# Mutating a minibinder against a GyrI-like protein

The target was the GyrI-like small molecule binding domain-containing protein from Weissella.

Target sequence: MKYDLKKEGKTELNKTRRPALLTVPSHYYLAITGTGDPNTVNFGDHIAALYAIAYPIKMAYKKTPPHDSRYTDYVVPPLCGDWSISETAINRGSWDKTDFVYTLRIMIPDFVPLALATKILATKQQQTEDNLLREVTIVSLPAQEVVQMLHVGPYDEEQITFDYLTMFLEDQQLQRTSKTHTEIYLSDARRTAPDRLKTILQITVAPK

Starting minibinder sequence: LIEDLFNGYNISDEDDFEIFIEFLLPTGYFDEDGPDFKKFRKEFKELLEEKIKKGEEVTPEEIKKLYRRIFLGIDD

The two are predicted to dock like this:
């Protein structure tokens, strides 16, 4: 039985079409930053760079499990994107998709040794001439209070879901603490019709 | 970038093969339903079966050679 965060992570992933307040624990992530329109080859190359590290970590973990821990086979956790608008575009007062700033990340499961992940990242980066692969990092994100809601459908229709999130925050006496939002991709846009896309939308919150 | 993706993959069993195939699909560089990918997957599995009989593994250089032949038409 493989551990699959999309199935087993009920305490930190809300897969329902209703808003939910929850705490996302601190985790380590593979991460890469970029800018610009997500409908470009460049964006796809950023995604590929993350998977180029995530899967060698999984293979190395399978072959060299921790001696003093149980081995846990796993599904690579879902791709996450933290999205914002560049400061230049905010100051200009107008923006389009070319003004997006993003951090893409994939969780390193808590039971995977950090030392192993770090070694694999360094090895892959030493063996490559690809600038994007060299830009991948391992980061620790602190625990966060968030509201999450599943969005089903095209990315261009996400405002409907954000409107529900806004209403929930007002009802629960919560305020949004960052203009950056997180998208957790439960489906692959390249293999899924737009009407069937499933994306968890996440915003950080605090009490008013 | 594509051939760099293969570095670090020494494929010694069916589970390794499945991890490698699972890796390729989310990169966006390969069409799972495409004839070249289907041929690549099939011939890779055949190569792995031969290697298993010999107690050997498929190396990144062998994967690159197979990729070049099937996707690029390069016979080296």
């Amino acid at each position: 039985m493989k551990y699959d965060l999309k199935k087993e992570g009920k305490t930190e992933l809300n897969k329902t079409r209703r808003p939910a307040l929850l705490t996302v624990p601190s985790h380590y992530y593979l991460a890469i930053t970029g800018t610009g329109d997500p409908n470009t080859v460049n964006f796809g190359d950023h995604i590929a760079a993350l998977y180029a590290i995530a899967y060698p970590i999984k293979m190395a973990y399978k072959k060299t499990p921790p001696h003093d821990s149980r081995y846990t086979d796993y599904v690579v956790p879902p791709l996450c994107g933290d999205w914002s608008i560049s400061e230049t575009a905010i100051n200009r007062g107008s923006w389009d998709k070319t003004d997006f700033v993003y951090t893409l990340r994939i969780m390193i499961p808590d039971f995977v040794p950090l030392a192993l992940a770090t070694k694999i990242l360094a090895t892959k980066q030493q063996q490559t001439e690809d600038n994007l692969l060299r830009e991948v990092t391992i980061v620790s994100l602190p625990a966060q209070e968030v509201v999450q809601m599943l969005h089903v459908g095209p990315y261009d229709e996400e405002q409907i879901t954000f409107d529900y999130l806004t209403m929930f925050l007002e009802d629960q006496q919560l305020q949004r603490t960052s203009k950056t939002h997180t998208e957790i991709y439960l489906s692959d846009a390249r293999r899924t019709a737009p009407d069937r896309l499933k994306t968890i939308l996440q915003i950080t919150v605090a009490p008013k | 970038l594509i051939e760099d993706l293969f570095n670090g993959y020494n494929i010694s069993d069916e589970d390794d093969f499945e991890i490698f195939i699972e890796f390729l699909l989310p990169t966006g560089y390969f069409d799972e339903d495409g004839p070249d990918f289907k041929k690549f997957r099939k011939e890779f599995k055949e190569l792995l079966e031969e290697k298993i009989k010999k107690g050997e593994e498929v190396t990144p250089e062998e994967i690159k050679k197979l990729y070049r032949r099937i996707f690029l038409g390069i016979d080296d």

All structures and outcomes described here were computed predictions, not laboratory measurements.

## The first helix and the binder's loops

Trial 1 tested S12A+E57D, and the binder's predicted hold on the target was far weaker. Both positions lay in binder loops, where S12 had only grazed target K63 and E57 had made no lasting contact. The variant could not be placed reliably on the target, a loss these sparse contacts did not explain.

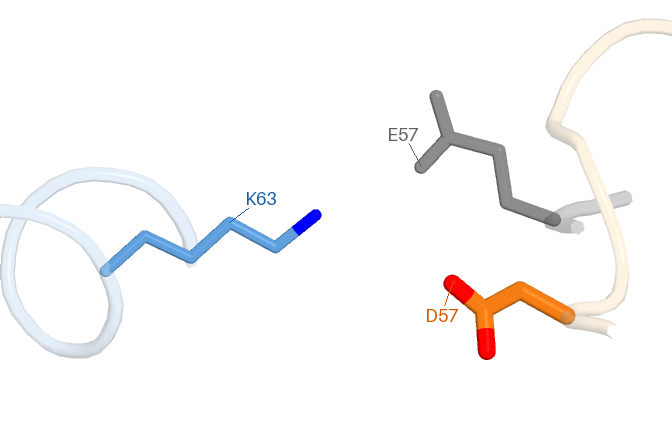
E57D near target K63, overlaid on the earlier pose, with the old side chain gray, the new one orange and the target blue. These views use one predicted model apiece and draw its polar contacts as dashes; the text goes by what most predictions agree on, which may be fewer bonds.

For L5Y in trial 2, the predicted strength of binding stayed about the same. In the binder's first helix, L5 had brushed target A52 and K124. Tyrosine packed against target A52 and L133, hydrogen-bonded to D130 and made a backbone hydrogen bond with K124. The added contacts brought no clear advantage, and leucine was retained.

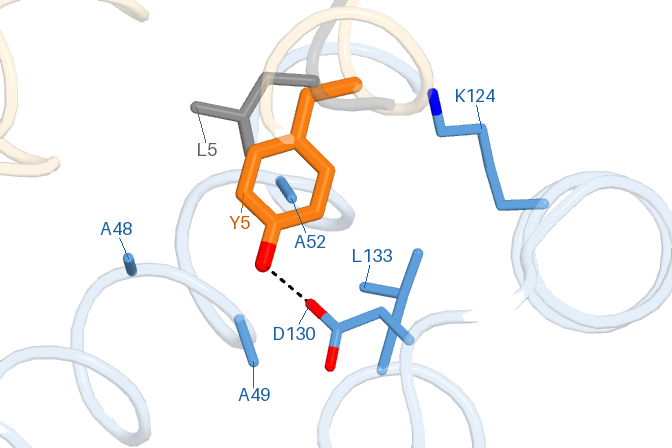
L5Y among target A52, K124, D130 and L133.

Introduced in trial 3, G28W severely impaired modelled binding. The binder's loop glycine had lightly touched target R190, and with tryptophan no dependable complex emerged. The large ring may have lacked room, or the loop may have needed a backbone shape that glycine adopts easily.

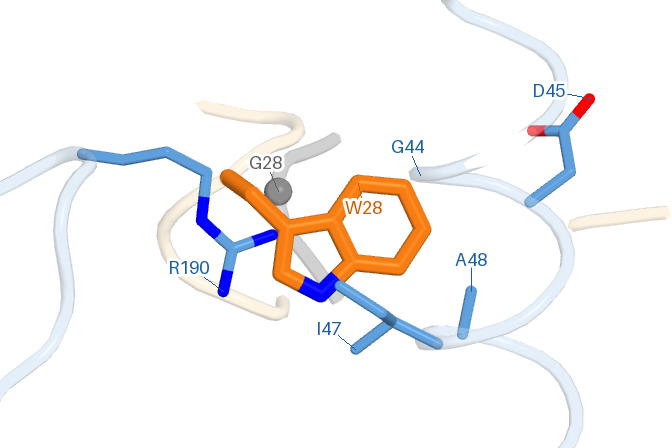
G28W overlaid on the earlier pose, near target D45, A48 and R190.

## Around target M59 and its neighboring lysines

In the Y9F variant of trial 4, the binder's predicted hold was stronger. Binder loop residue Y9 had rested against target P56 and M59; phenylalanine kept those contacts and also reached Y55. Removing the hydroxyl probably let the ring settle better on this largely nonpolar patch. The mutation was carried forward.

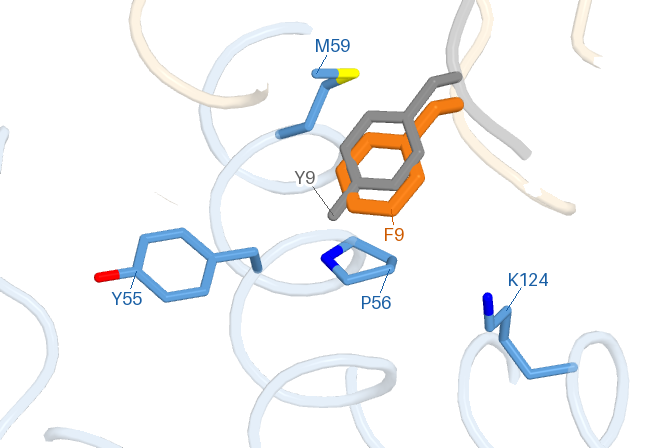
Y9F beside target Y55, P56 and M59.

For I11Y+I19Y in trial 5, computed binding strength shrank sharply. Binder I11, in a loop, had packed against target M59, while I19, in the binder's second helix, had met target K58 and M59. The variant had no convincing bound arrangement. Bulkier, more polar rings may have fitted poorly around the methionine, though neither mutation was tested alone.

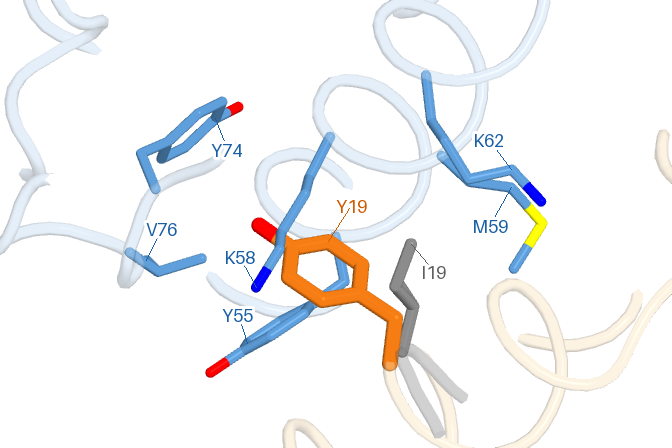
I19Y overlaid on the earlier pose, near target Y55, K58, M59 and K62.

Swapped into the best design so far in trial 6, S12T+D16R greatly impaired predicted binding. Binder S12 had scarcely met target K63, but D16, in the binder's second helix, had packed against target M59 and formed salt bridges with K62 and K63. No reliable complex remained, plausibly because arginine brought positive charge toward those lysines, although S12T could have contributed.

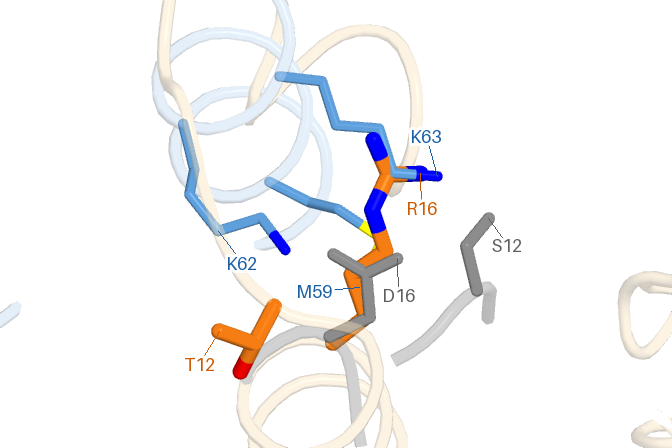
S12T+D16R overlaid on the earlier pose, with target M59, K62 and K63.

In trial 7, with L5Y+E57I, the expected hold on the target was much weaker. In the best design so far, binder L5 lay against target A52 and made a backbone hydrogen bond with K124, while binder E57 skimmed target K63. The variant's placement was uncertain. The earlier tolerance of L5Y cast suspicion on E57I, but that test had preceded Y9F.

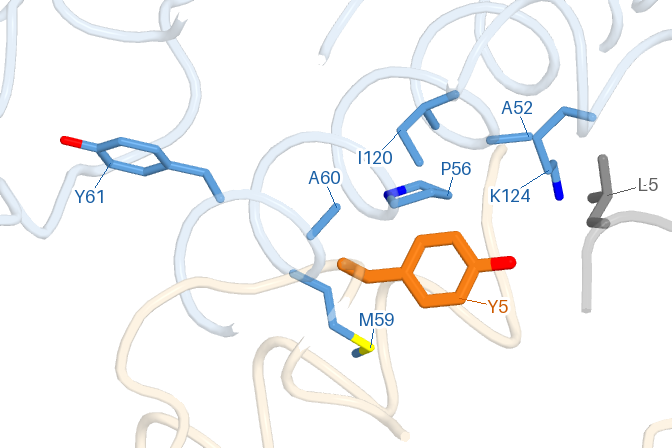
L5Y overlaid on the earlier pose, near target A52, P56, M59 and K124.

For D13W+I19Y in trial 8, predicted binding strength fell steeply. Binder loop residue D13 had formed a salt bridge with target K62, which tryptophan could not replace, and binder I19 had leaned on target K58 and M59. No trustworthy pose resulted. Both variants containing I19Y had now fared badly, each with another plausible cause.

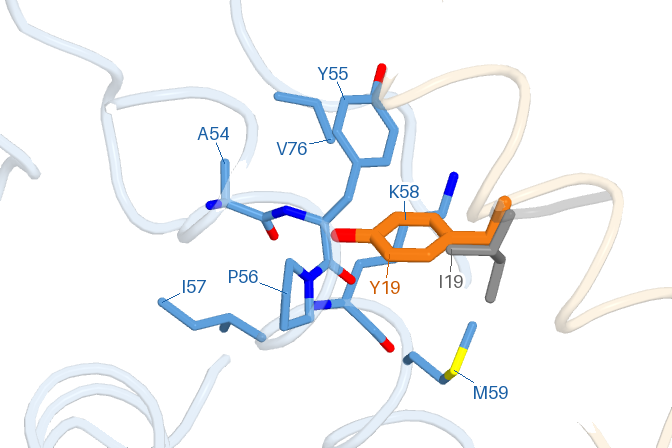
I19Y overlaid on the earlier pose, among target Y55, K58, M59 and V76.

In trial 9, F9E+N10D severely impaired computed binding. Binder F9 had covered target Y55, P56 and M59, and its loop neighbor N10 had made a backbone hydrogen bond with target K63. The variant found no clear seat. Trading an aromatic ring for a carboxylate on a nonpolar patch was a likely cost, inseparable here from any effect of N10D.

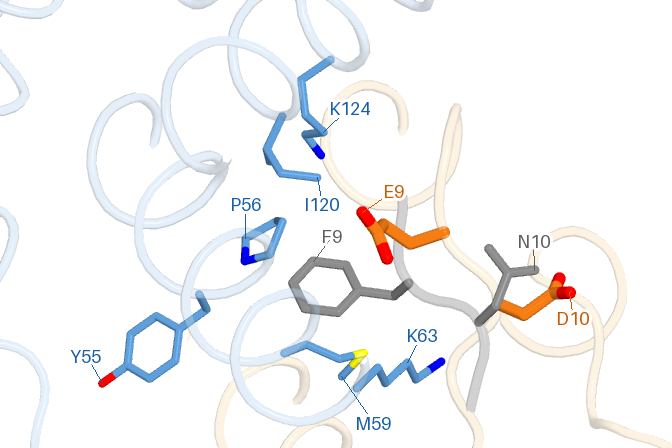
F9E+N10D overlaid on the earlier pose, with target Y55, P56, M59 and K63.

## The end of the second helix and the flanking loops

In the N7D+P26D variant of trial 10, the binder's modelled hold was stronger. Binder loop position 7 kept its backbone hydrogen bond with target K124 but lost its contacts with Q127, and binder D4 lost a hydrogen bond to target T128. In the binder's second helix, D26 packed against target Y51 and Y55 as proline had, adding a hydrogen bond to Y55 and a backbone hydrogen bond with R190.

These bonds, or the removal of proline from a helix, may have outweighed the nearby negative charge of target D188. Neither mutation could be credited alone, and both were kept.

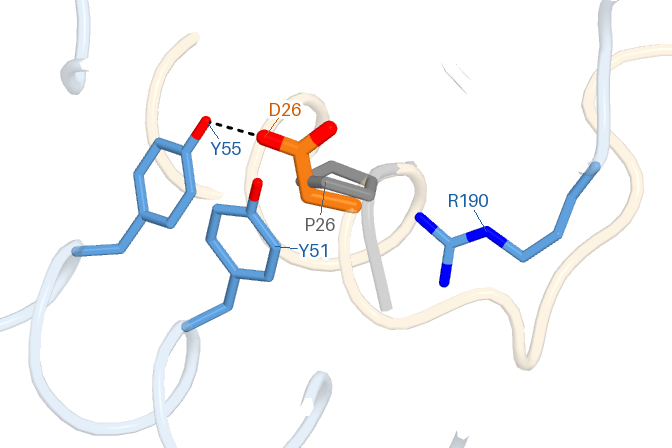
P26D beside target Y51, Y55 and R190.

For I11L+Y29K in trial 11, expected binding strength shrank greatly. Binder I11 had contacted target M59, while binder loop residue Y29 had hydrogen-bonded to target D45 and packed against A48. Neither replacement held a stable contact, so lysine did not pair with the acidic D45. Binder L5 also lost its bond to target K124, and binder T27 left target A48, suggesting a wider shift.

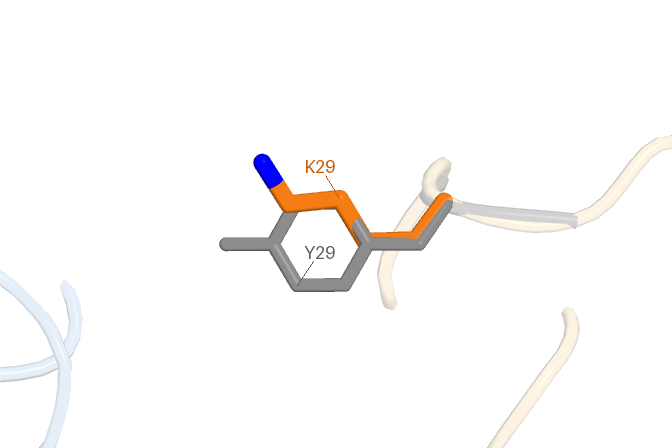
Y29K with the old binder overlaid on the new pose and no target residue near enough to draw.

Swapped into the best design so far in trial 12, N10T+D26N boosted predicted binding. Binder T10 preserved the backbone hydrogen bond with target K63. Binder N26 no longer packed against target Y55, but kept the Y51 contact and the bonds to Y55 and R190 without placing a like charge near D188. Binder E22 traded its salt bridge with target K58 for a hydrogen bond to Y55. Both mutations were carried forward, their separate effects unresolved.

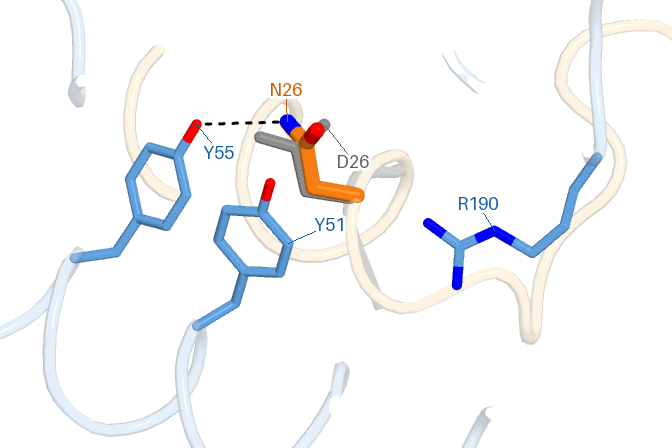
D26N beside target Y51, Y55 and R190.

With the reversion N26D in trial 13, the predicted hold was essentially unchanged. Aspartate kept the hydrogen bonds and regained packing against target Y55, while binder E22 returned to target K58. The preceding gain therefore seemed to owe more to N10T than to charge removal, although the contacts did not show why. Binder N26 stayed.

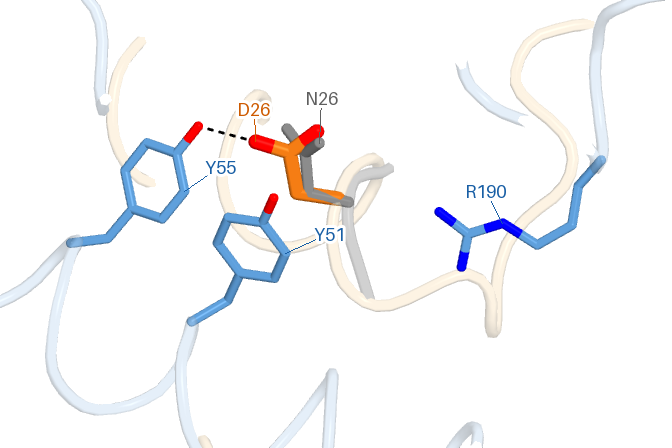
N26D beside target Y51, Y55 and R190.

## Charged sites across the interface

For S12E in trial 14, computed binding strength persisted at about the same level. Where the binder's serine had hardly reached target K63, glutamate packed against it and formed a salt bridge. The pairing may only have repaid the cost of displacing water, and it was not adopted.

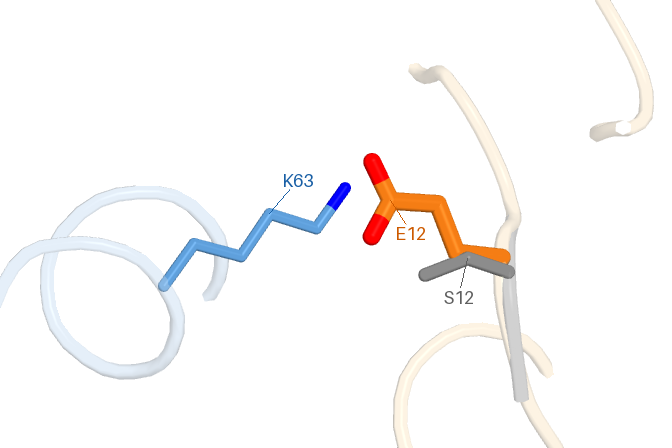
S12E next to target K63.

Introduced in trial 15, L5K+Y29F greatly impaired modelled binding. Binder K5 gave up leucine's contact with target L133, kept A52 and K124, and gained packing against A48 and A49 and a salt bridge with D130. Lacking a hydroxyl, binder F29 lost the hydrogen bond to target D45 and merely grazed G44, D45 and A48. Together with trial 11, this suggested that the tyrosine mattered, though neither trial isolated it.

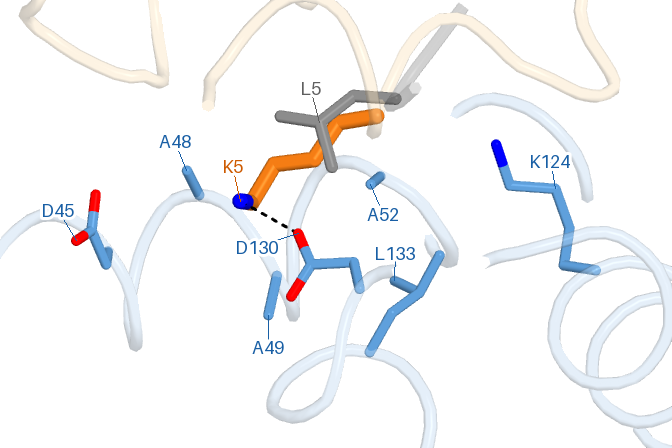
L5K among target A48, A49, A52, K124, D130 and L133.

In the D16A variant of trial 16, the binder's predicted hold was far weaker. Alanine still touched target M59, but the salt bridges with K62 and K63 were gone, and a regained bridge between binder E22 and target K58 did not compensate. This single mutation pointed to the carboxylate as an important anchor.

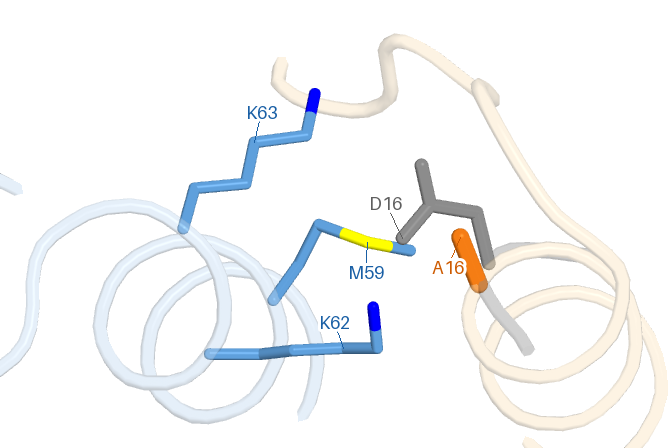
D16A beside target M59, K62 and K63.

## The interface as a whole

The best design overall came from trial 12 and carried N7D+Y9F+N10T+P26N. It was predicted to bind far better than the starting design.

Final sequence: LIEDLFDGFTISDEDDFEIFIEFLLNTGYFDEDGPDFKKFRKEFKELLEEKIKKGEEVTPEEIKKLYRRIFLGIDD

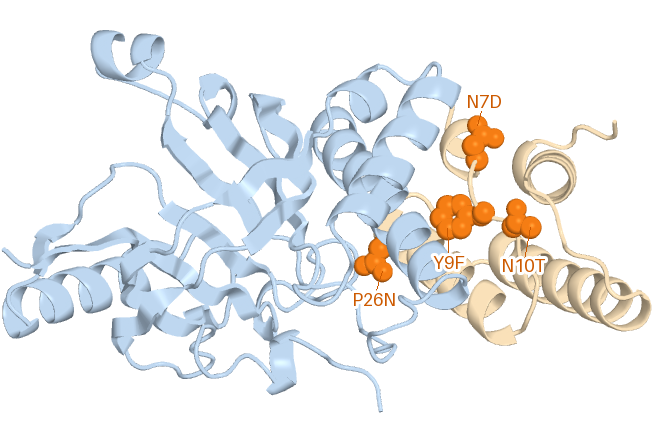
The final complex, with the target pale blue, the binder pale orange and the side chains changed from the start as orange spheres.

The predictions most clearly favored phenylalanine at binder position 9, against target Y55, P56 and M59, and aspartate at binder position 16, facing target K62 and K63. Paired mutations gave less direct support for keeping the binder's aliphatic I11 and I19, acidic D13 and hydrogen-bonding Y29, and for adopting D7 and T10. At binder position 26, asparagine and aspartate served about equally, each bonding to target Y55. Binder F23 packed against target Y51, A52 and Y55 but was never varied.

The predictions disfavored replacing binder G28 with a bulky residue or removing the acid at position 16. Variants with charge at binder position 9, tyrosine at 19 or substitutions at 57 also fared poorly, always alongside another mutation. Extra contacts at binder positions 5 and 12 brought no gain. Overall, the models favored close nonpolar packing along the target helix bearing Y55 and M59, with acidic side chains toward K62 and K63 and hydrogen bonds toward D45 and R190.